Engineer: The target is a DUF3617 domain-containing protein from Sulfitobacter: MRALWVLILLPSFALAGPYDGRYRPDVDVSADWDCTTIGQDGGAIAIANGAFFGVESRCALQNETAVRDMDATLFDLVCSGEGEAWQRRVMVMKTQSGIAMIENGGTVMRLRRCE

The starting binder is a nanobody: EVQLVESGGGLVQAGGSLRLSCAASGFTSSTSTMGWYRQAPGKQRVVVASIYGSRVTYYSNSVKGRFTISRDNAKNTVYLQMNSLKPEDTAVYYCAKSTFFFWEFNEENVDYWGQGTQVTVSS

Predicted structure:
Amino acid sequence: MRALWVLILLPSFALAGPYDGRYRPDVDVSADWDCTTIGQDGGAIAIANGAFFGVESRCALQNETAVRDMDATLFDLVCSGEGEAWQRRVMVMKTQSGIAMIENGGTVMRLRRCE
Amino acid sequence: EVQLVESGGGLVQAGGSLRLSCAASGFTSSTSTMGWYRQAPGKQRVVVASIYGSRVTYYSNSVKGRFTISRDNAKNTVYLQMNSLKPEDTAVYYCAKSTFFFWEFNEENVDYWGQGTQVTVSS
Repeated sequence: MRALWVLILLPSFALAGPYDGRYRPDVDVSADWDCTTIGQDGGAIAIANGAFFGVESRCALQNETAVRDMDATLFDLVCSGEGEAWQRRVMVMKTQSGIAMIENGGTVMRLRRCE
Repeated sequence: EVQLVESGGGLVQAGGSLRLSCAASGFTSSTSTMGWYRQAPGKQRVVVASIYGSRVTYYSNSVKGRFTISRDNAKNTVYLQMNSLKPEDTAVYYCAKSTFFFWEFNEENVDYWGQGTQVTVSS
């Protein structure tokens, strides 16, 4: 009797982080993003498994600090992409339509959650 | 060493067109936000347009519909096509680069500047 061991998808549901999801830039020119192809221009930006996935780039989310009484968390982004490496500290804040990422100096990048 | 070298400036009559180029070296442009700022005499340097990836663009309201930013990652070059030029577009135009993902960047987040190229629009 041969037992076929079908490796069923592991039910390892690590708790999703509060910012996990797929996103697109919250601007009119990105309305035609496919919301499926993570990390591709015209696909999706994503947060998953402790990482931020930008266009052709990836950042580990490290050294988190929750902001008291706000739906916001500070992270170090430890990033690489196409032969470059860099780091930034950002605040990630939930919004009604997705998230905002705020950099020191006041730059805000708004991301709309993919449906 | 990161370098940004602008070209394509000059004198043009109102209603005319120019195409600015910014040749970049010392980094891969597809993973960063690049853009154009301009500074008129006696004024603060202000953002004109920016591009993240090859498709995510931002334009200031004063140029929206007239200017187009684009990027050729194979040539590591960013372009600004300027159409329907007006005398108030007269300025030194600077190429700028941030190593971060923000397509709408603040001047404080610019990591590298080019030398600038003069655009003069005569009435």

Where do they meet?

Analyst: Mostly on the target's strands and adjoining loops. With each chain numbered sequentially, CDR1 lies against target E82 and E84, and CDR2 reaches target D32, D41 and V55. CDR3 spreads four aromatic side chains, F100 to W103, over a surface including target L77, V90 and M109. None of these binders has been made or assayed; all structures and binding effects are predictions.

Engineer: What does T to Y at position 57 do?

Analyst: Predicted binding is weaker than for the start, our reference. In CDR2, T57 only grazes target V29. The mutant cannot be placed reliably, so the cause is unclear.

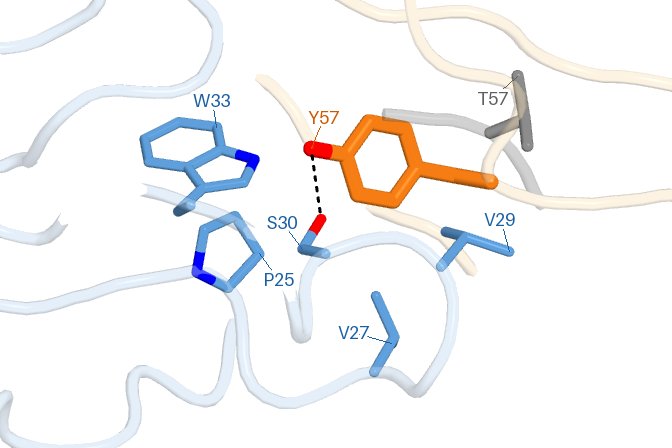
T to Y at position 57 near target V27, V29 and W33, with the old side chain gray, the new one orange and target residues blue. Only one of the repeated predictions is pictured each time, with dashes for its possible hydrogen bonds; only those that persist from model to model count as bonds in the text.

Engineer: And F to Q at position 102 with W to L at position 103?

Analyst: The pair is predicted to be neutral. The CDR3 rings cover a broad patch including target P25, E103 and M109, whereas Q102 keeps only target T107 and L103 only target V27. The contacts don't explain this tolerance.

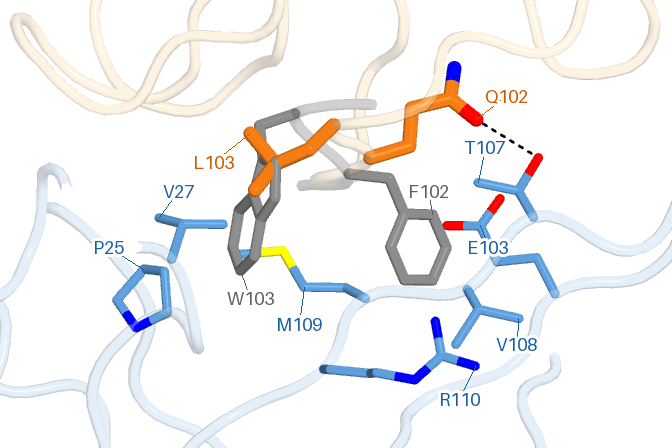
F to Q at position 102 and W to L at position 103, with target V27, T107 and M109.

Engineer: S to K at position 30 with T to D at position 99?

Analyst: Predicted affinity holds about level. In CDR1, K30 trades a hydrogen bond to target E82 for packing there and a salt bridge to target E56. In CDR3, D99 loses the hydrogen bond to target R88 and puts negative charge near target E84. Gain and cost may cancel.

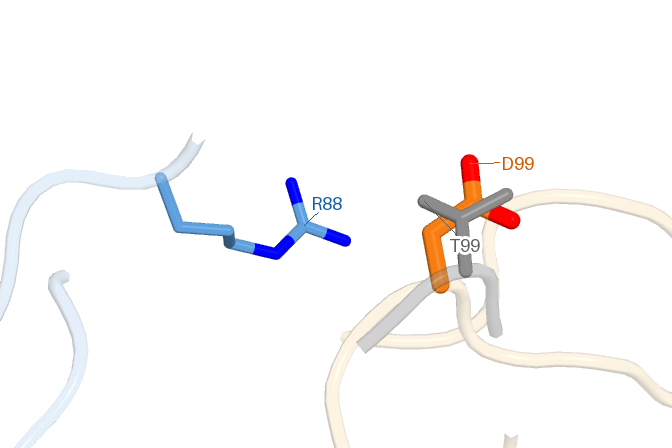
T to D at position 99, beside target R88.

Engineer: What about F to G at position 100?

Analyst: The calculation has no clear preference. Glycine gives up the ring's packing against target L77, R88, V90 and E103, and binder D111 loses its salt bridge. However, binder F101 gains target L77 and binder F102 gains target V108, which may compensate.

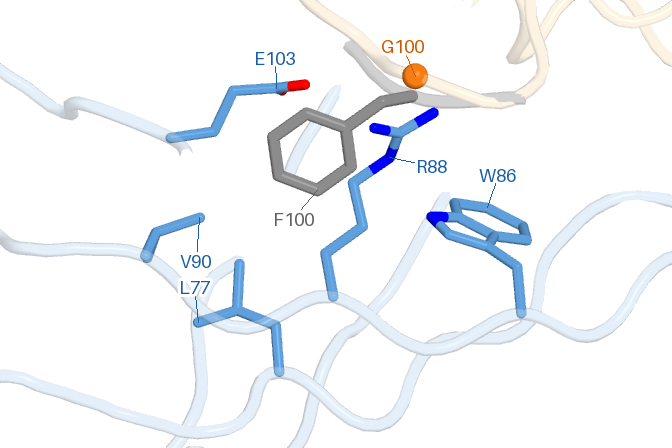
F to G at position 100, with target L77, R88 and V90.

Engineer: Y to T at position 52 with N to H at position 106?

Analyst: This mutant is expected to be a weaker binder. In the reference, CDR2's Y52 rests on target V55 and hydrogen-bonds to its backbone, while CDR3's N106 bonds to target G105 and T107. Either anchor could be disturbed, but the mutant's placement is uncertain.

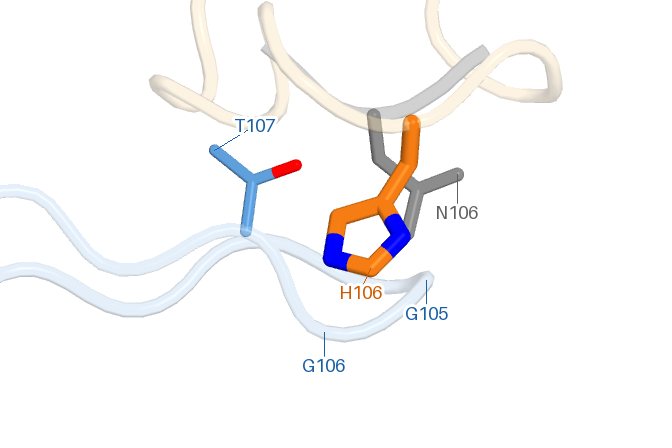
N to H at position 106, overlaid on the reference pose near target G105 and T107.

Engineer: F to W at position 105?

Analyst: Predicted binding is essentially unchanged. Either ring at this CDR3 position just brushes target T107, so the extra bulk apparently finds no use.

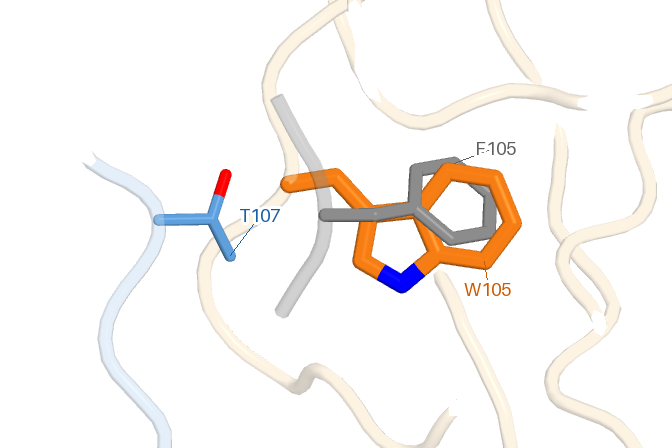
F to W at position 105, beside target T107.

Engineer: How does F to V at position 101 fare?

Analyst: It is predicted to be neutral. The ring contacts target M109, while valine contacts target T107. Binder F102 loses some packing and binder F100 gains target F52, suggesting that CDR3 can redistribute its contacts.

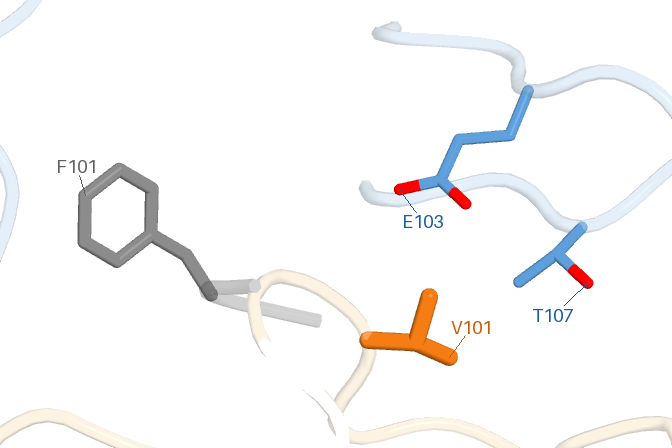
F to V at position 101 near target E103 and T107, with the reference overlaid on the mutant's pose.

Engineer: W to F at position 103?

Analyst: Predicted affinity stays about the same. The smaller ring keeps target V27 and M109 but loses target P25, R110 and L111. Binder F101 picks up target M101, perhaps offsetting that.

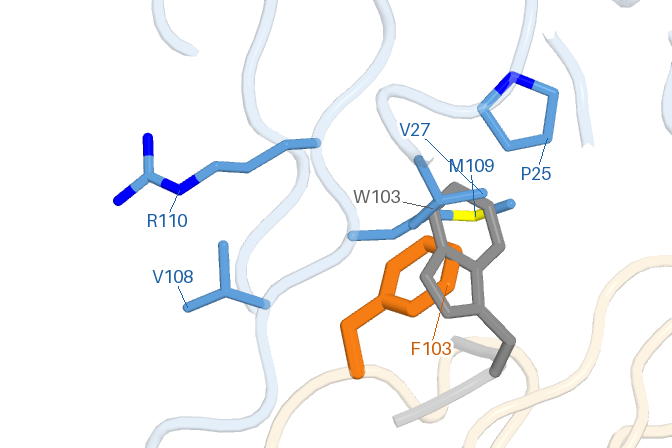
W to F at position 103 near target P25, V27 and M109, with the reference overlaid on the mutant's pose.

Engineer: T to W at position 31 with G to N at position 53?

Analyst: The calculation disfavors the pair. CDR1's T31 sits against target G81 and E82, and CDR2's G53 lies at the edge of target D41. Larger residues might crowd either spot, though there is no dependable pose to confirm it.

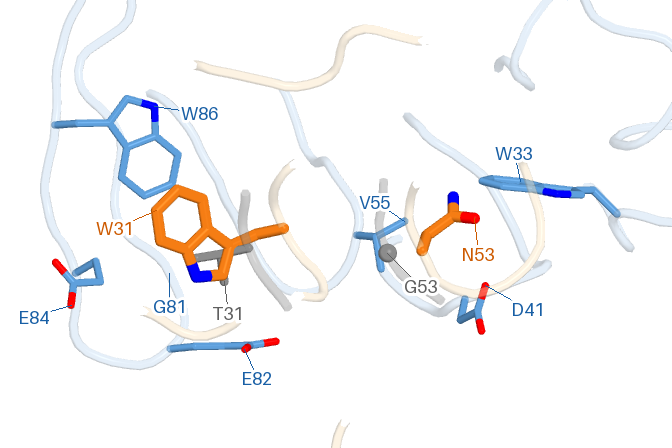
T to W at position 31 and G to N at position 53, with target D41, G81 and E82.

Engineer: Y to N at position 52 with W to L at position 103?

Analyst: Predicted affinity decreases. The original rings contact target V55 and the patch around target M109, respectively; the new contacts are uncertain. Since L103 is tolerated in another pairing, suspicion falls on losing binder Y52, but no mutant isolates that change.

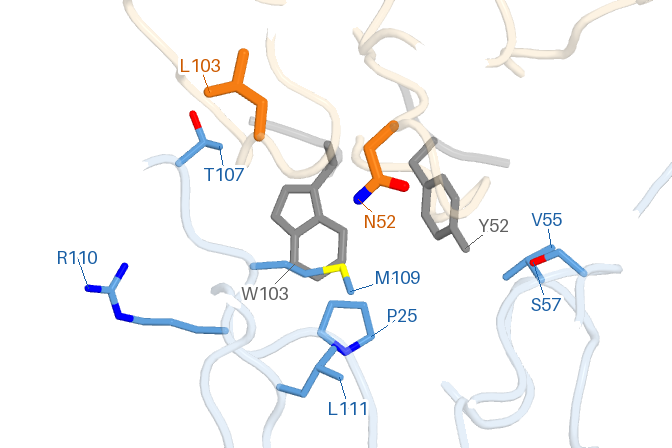
Y to N at position 52 and W to L at position 103, with target P25, V55 and M109.

Engineer: R to T at position 55 with F to Q at position 100?

Analyst: Together they are predicted to be neutral. In CDR2, a salt bridge to target D32 gives way to a hydrogen bond with target W33. Binder Q100 loses hydrophobic packing but still touches target R88 and hydrogen-bonds to target E103. These polar contacts may make up the difference.

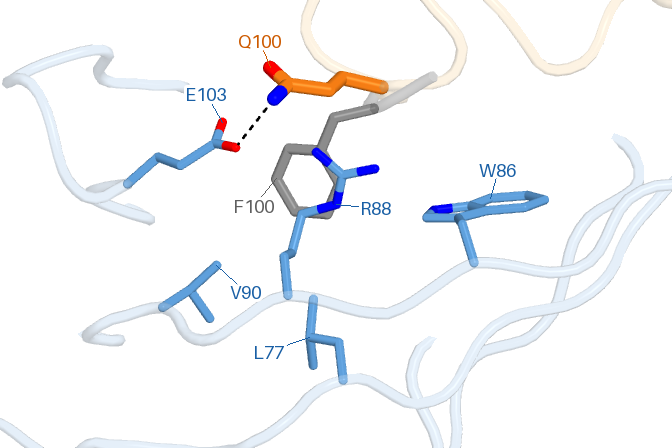
F to Q at position 100, with target L77, R88 and E103.

Engineer: T to H at position 99?

Analyst: Predicted binding is stronger, and this mutant becomes the reference. Threonine hydrogen-bonds to target R88 and, through its backbone, target W86. Histidine instead bonds to target E84 and lies against target W86. A polar ring plausibly suits that acidic and aromatic pair, even though binder W103 loses some packing.

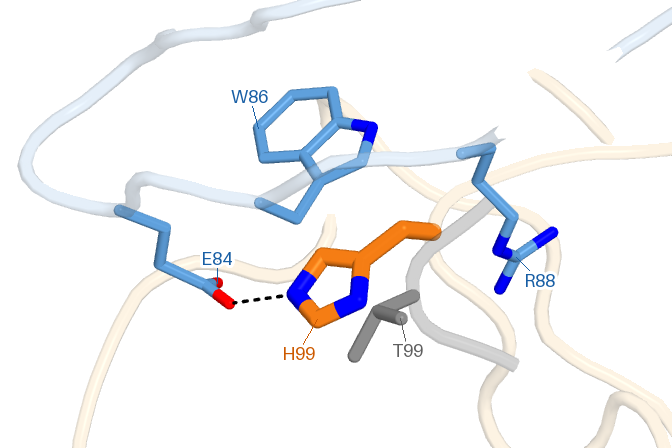
T to H at position 99, with target E84, W86 and R88.

Engineer: T to S at position 31 with F to G at position 100?

Analyst: Predicted affinity increases greatly, and both changes join H99 in the reference. Binder T31 rests against target E56 and E82; serine keeps the former contact and hydrogen-bonds to the latter through both side chain and backbone. Glycine vacates target L77, R88 and M109, while binder F101 gains target L77 and binder F102 gains target V90. It may let CDR3 settle closer, but it is neutral alone in the starting binder, so neither change can take sole credit.

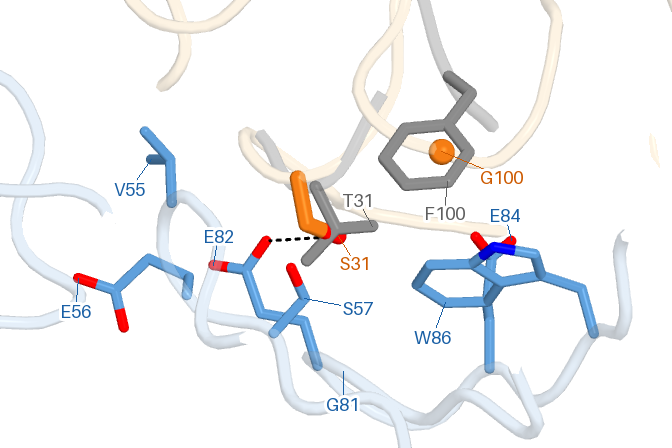
T to S at position 31 and F to G at position 100, with target E56, E82 and W86.

Engineer: N to A at position 109?

Analyst: That is predicted to be deleterious. CDR3's N109 now hydrogen-bonds to target E103 and holds target R88 through packing and a backbone hydrogen bond. Alanine scarcely reaches that arginine, and the missing amide probably matters.

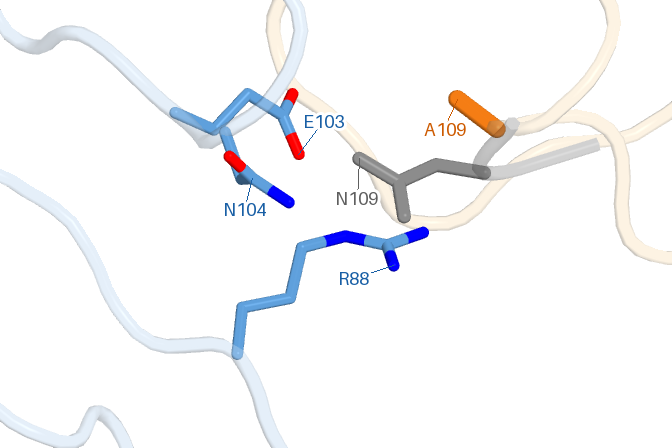
N to A at position 109, with target R88, E103 and N104.

Engineer: R to W at position 55?

Analyst: Predicted binding is far weaker. The salt bridge to target D32 disappears, and tryptophan merely skims target V29, W33, D41 and G42. Threonine is tolerated here in an earlier pairing, so the likely problem is bulk with no replacement polar contact.

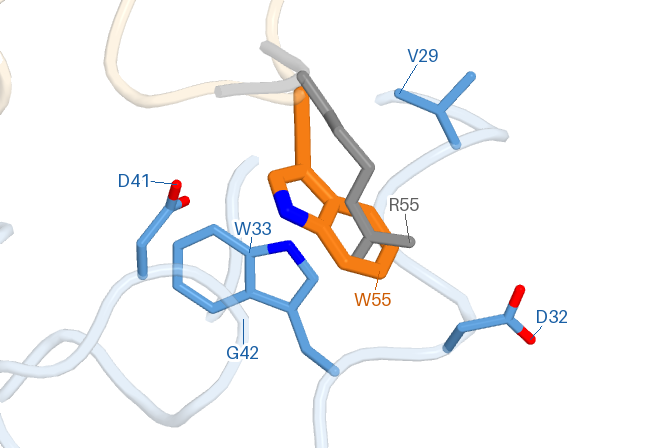
R to W at position 55, with target D32, W33 and D41.

Engineer: E to N at position 108?

Analyst: The change is disfavored by the calculation. CDR3's E108 has only marginal contact with target N104 and G105, and asparagine has none that persists. That offers little explanation.

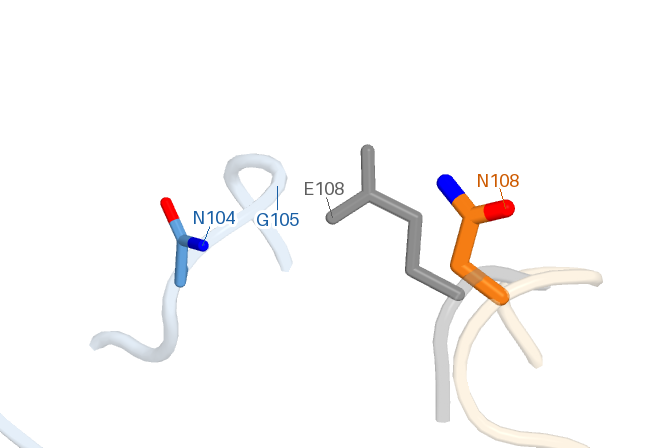
E to N at position 108, near target N104 and G105.

Engineer: F to Y at position 102?

Analyst: Predicted affinity decreases. Tyrosine keeps target E103, T107 and M109 but loses target V90, M101 and I102. Its hydroxyl may fit poorly in that hydrophobic patch. The starting binder's F102 doesn't reach the patch, which could explain why glutamine is tolerated in that setting.

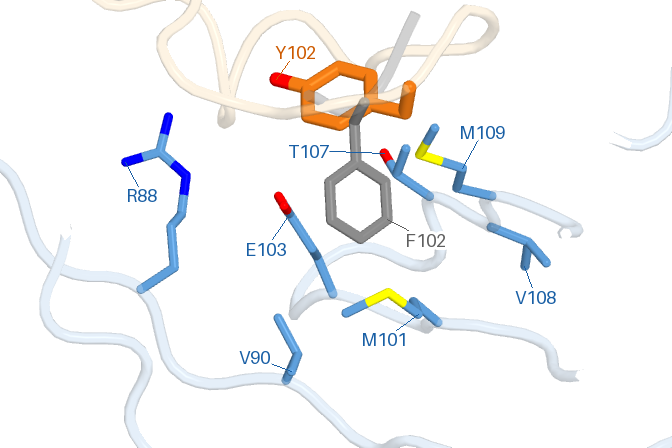
F to Y at position 102, with target V90, M101 and M109.

Engineer: H to G at position 99?

Analyst: A weaker binder is expected. Glycine preserves the backbone hydrogen bond now made to target R88 but loses target E84 and W86, supporting a role for the histidine ring itself.

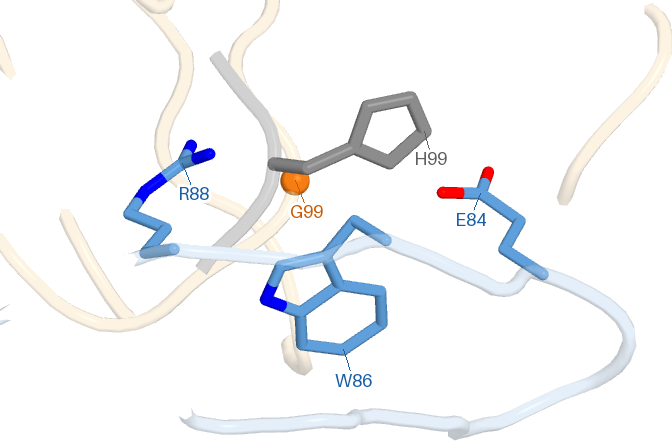
H to G at position 99, with target E84, W86 and R88.

Engineer: F to V at position 105?

Analyst: It is predicted to be beneficial and enters the reference. Phenylalanine only grazes target T107, and valine target E103. The effect may be indirect: binder N106 gains hydrogen bonds to target G105 and T107, although it loses one to target N104, and binder F27 and N109 each lose a contact.

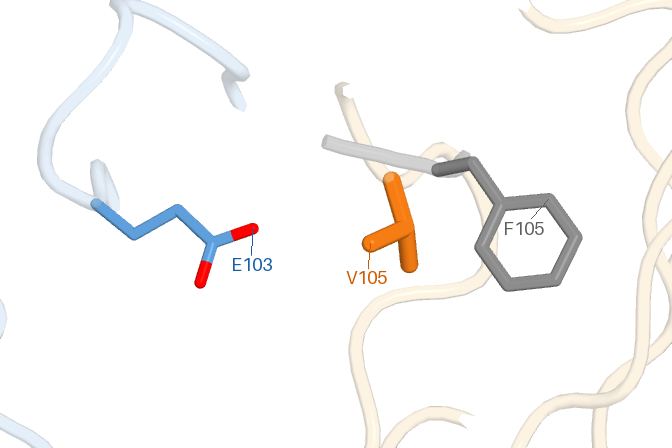
F to V at position 105, beside target E103.

Engineer: Which design ranks highest overall?

Analyst: The one carrying S31, H99, G100 and V105, with far stronger predicted binding than the start and a confidently modelled interface: EVQLVESGGGLVQAGGSLRLSCAASGFTSSSSTMGWYRQAPGKQRVVVASIYGSRVTYYSNSVKGRFTISRDNAKNTVYLQMNSLKPEDTAVYYCAKSHGFFWEVNEENVDYWGQGTQVTVSS

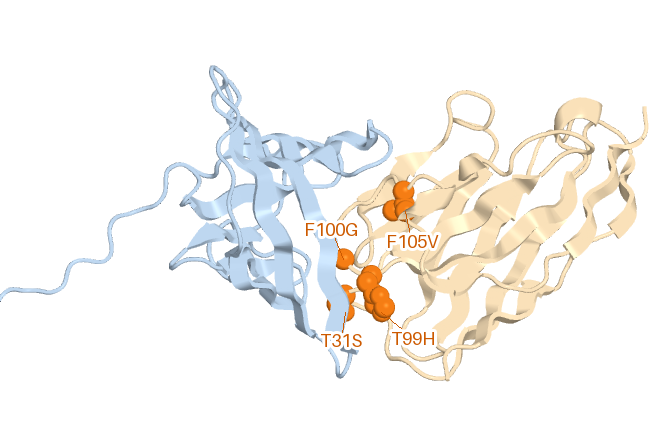
The final complex, with the target pale blue, the binder pale orange and side chains that differ from the start as orange spheres.

Engineer: What does this target want from a binder?

Analyst: The predictions favor a hydrophobic center surrounded by polar anchors. Binder F101, F102 and W103 cover the surface around target L77, V90, M101 and M109, although smaller hydrophobic residues at 101 and 103 are tolerated in the starting binder. Around that center, the preferred residues are histidine at 99 for target E84 and W86, asparagine at 109 for target E103, arginine at 55 for target D32 and probably tyrosine at 52 for target V55. Serine at 31, bonding to target E82, is favored together with glycine at 100, and valine outranks phenylalanine at 105. Binder K97 and D111 add salt bridges to target E84 and R88, respectively.

The predictions disfavor tryptophan at binder position 55, tyrosine at 57 or 102, asparagine at 108, enlarging 31 and 53 together, and stripping the polar side chains from 99 or 109.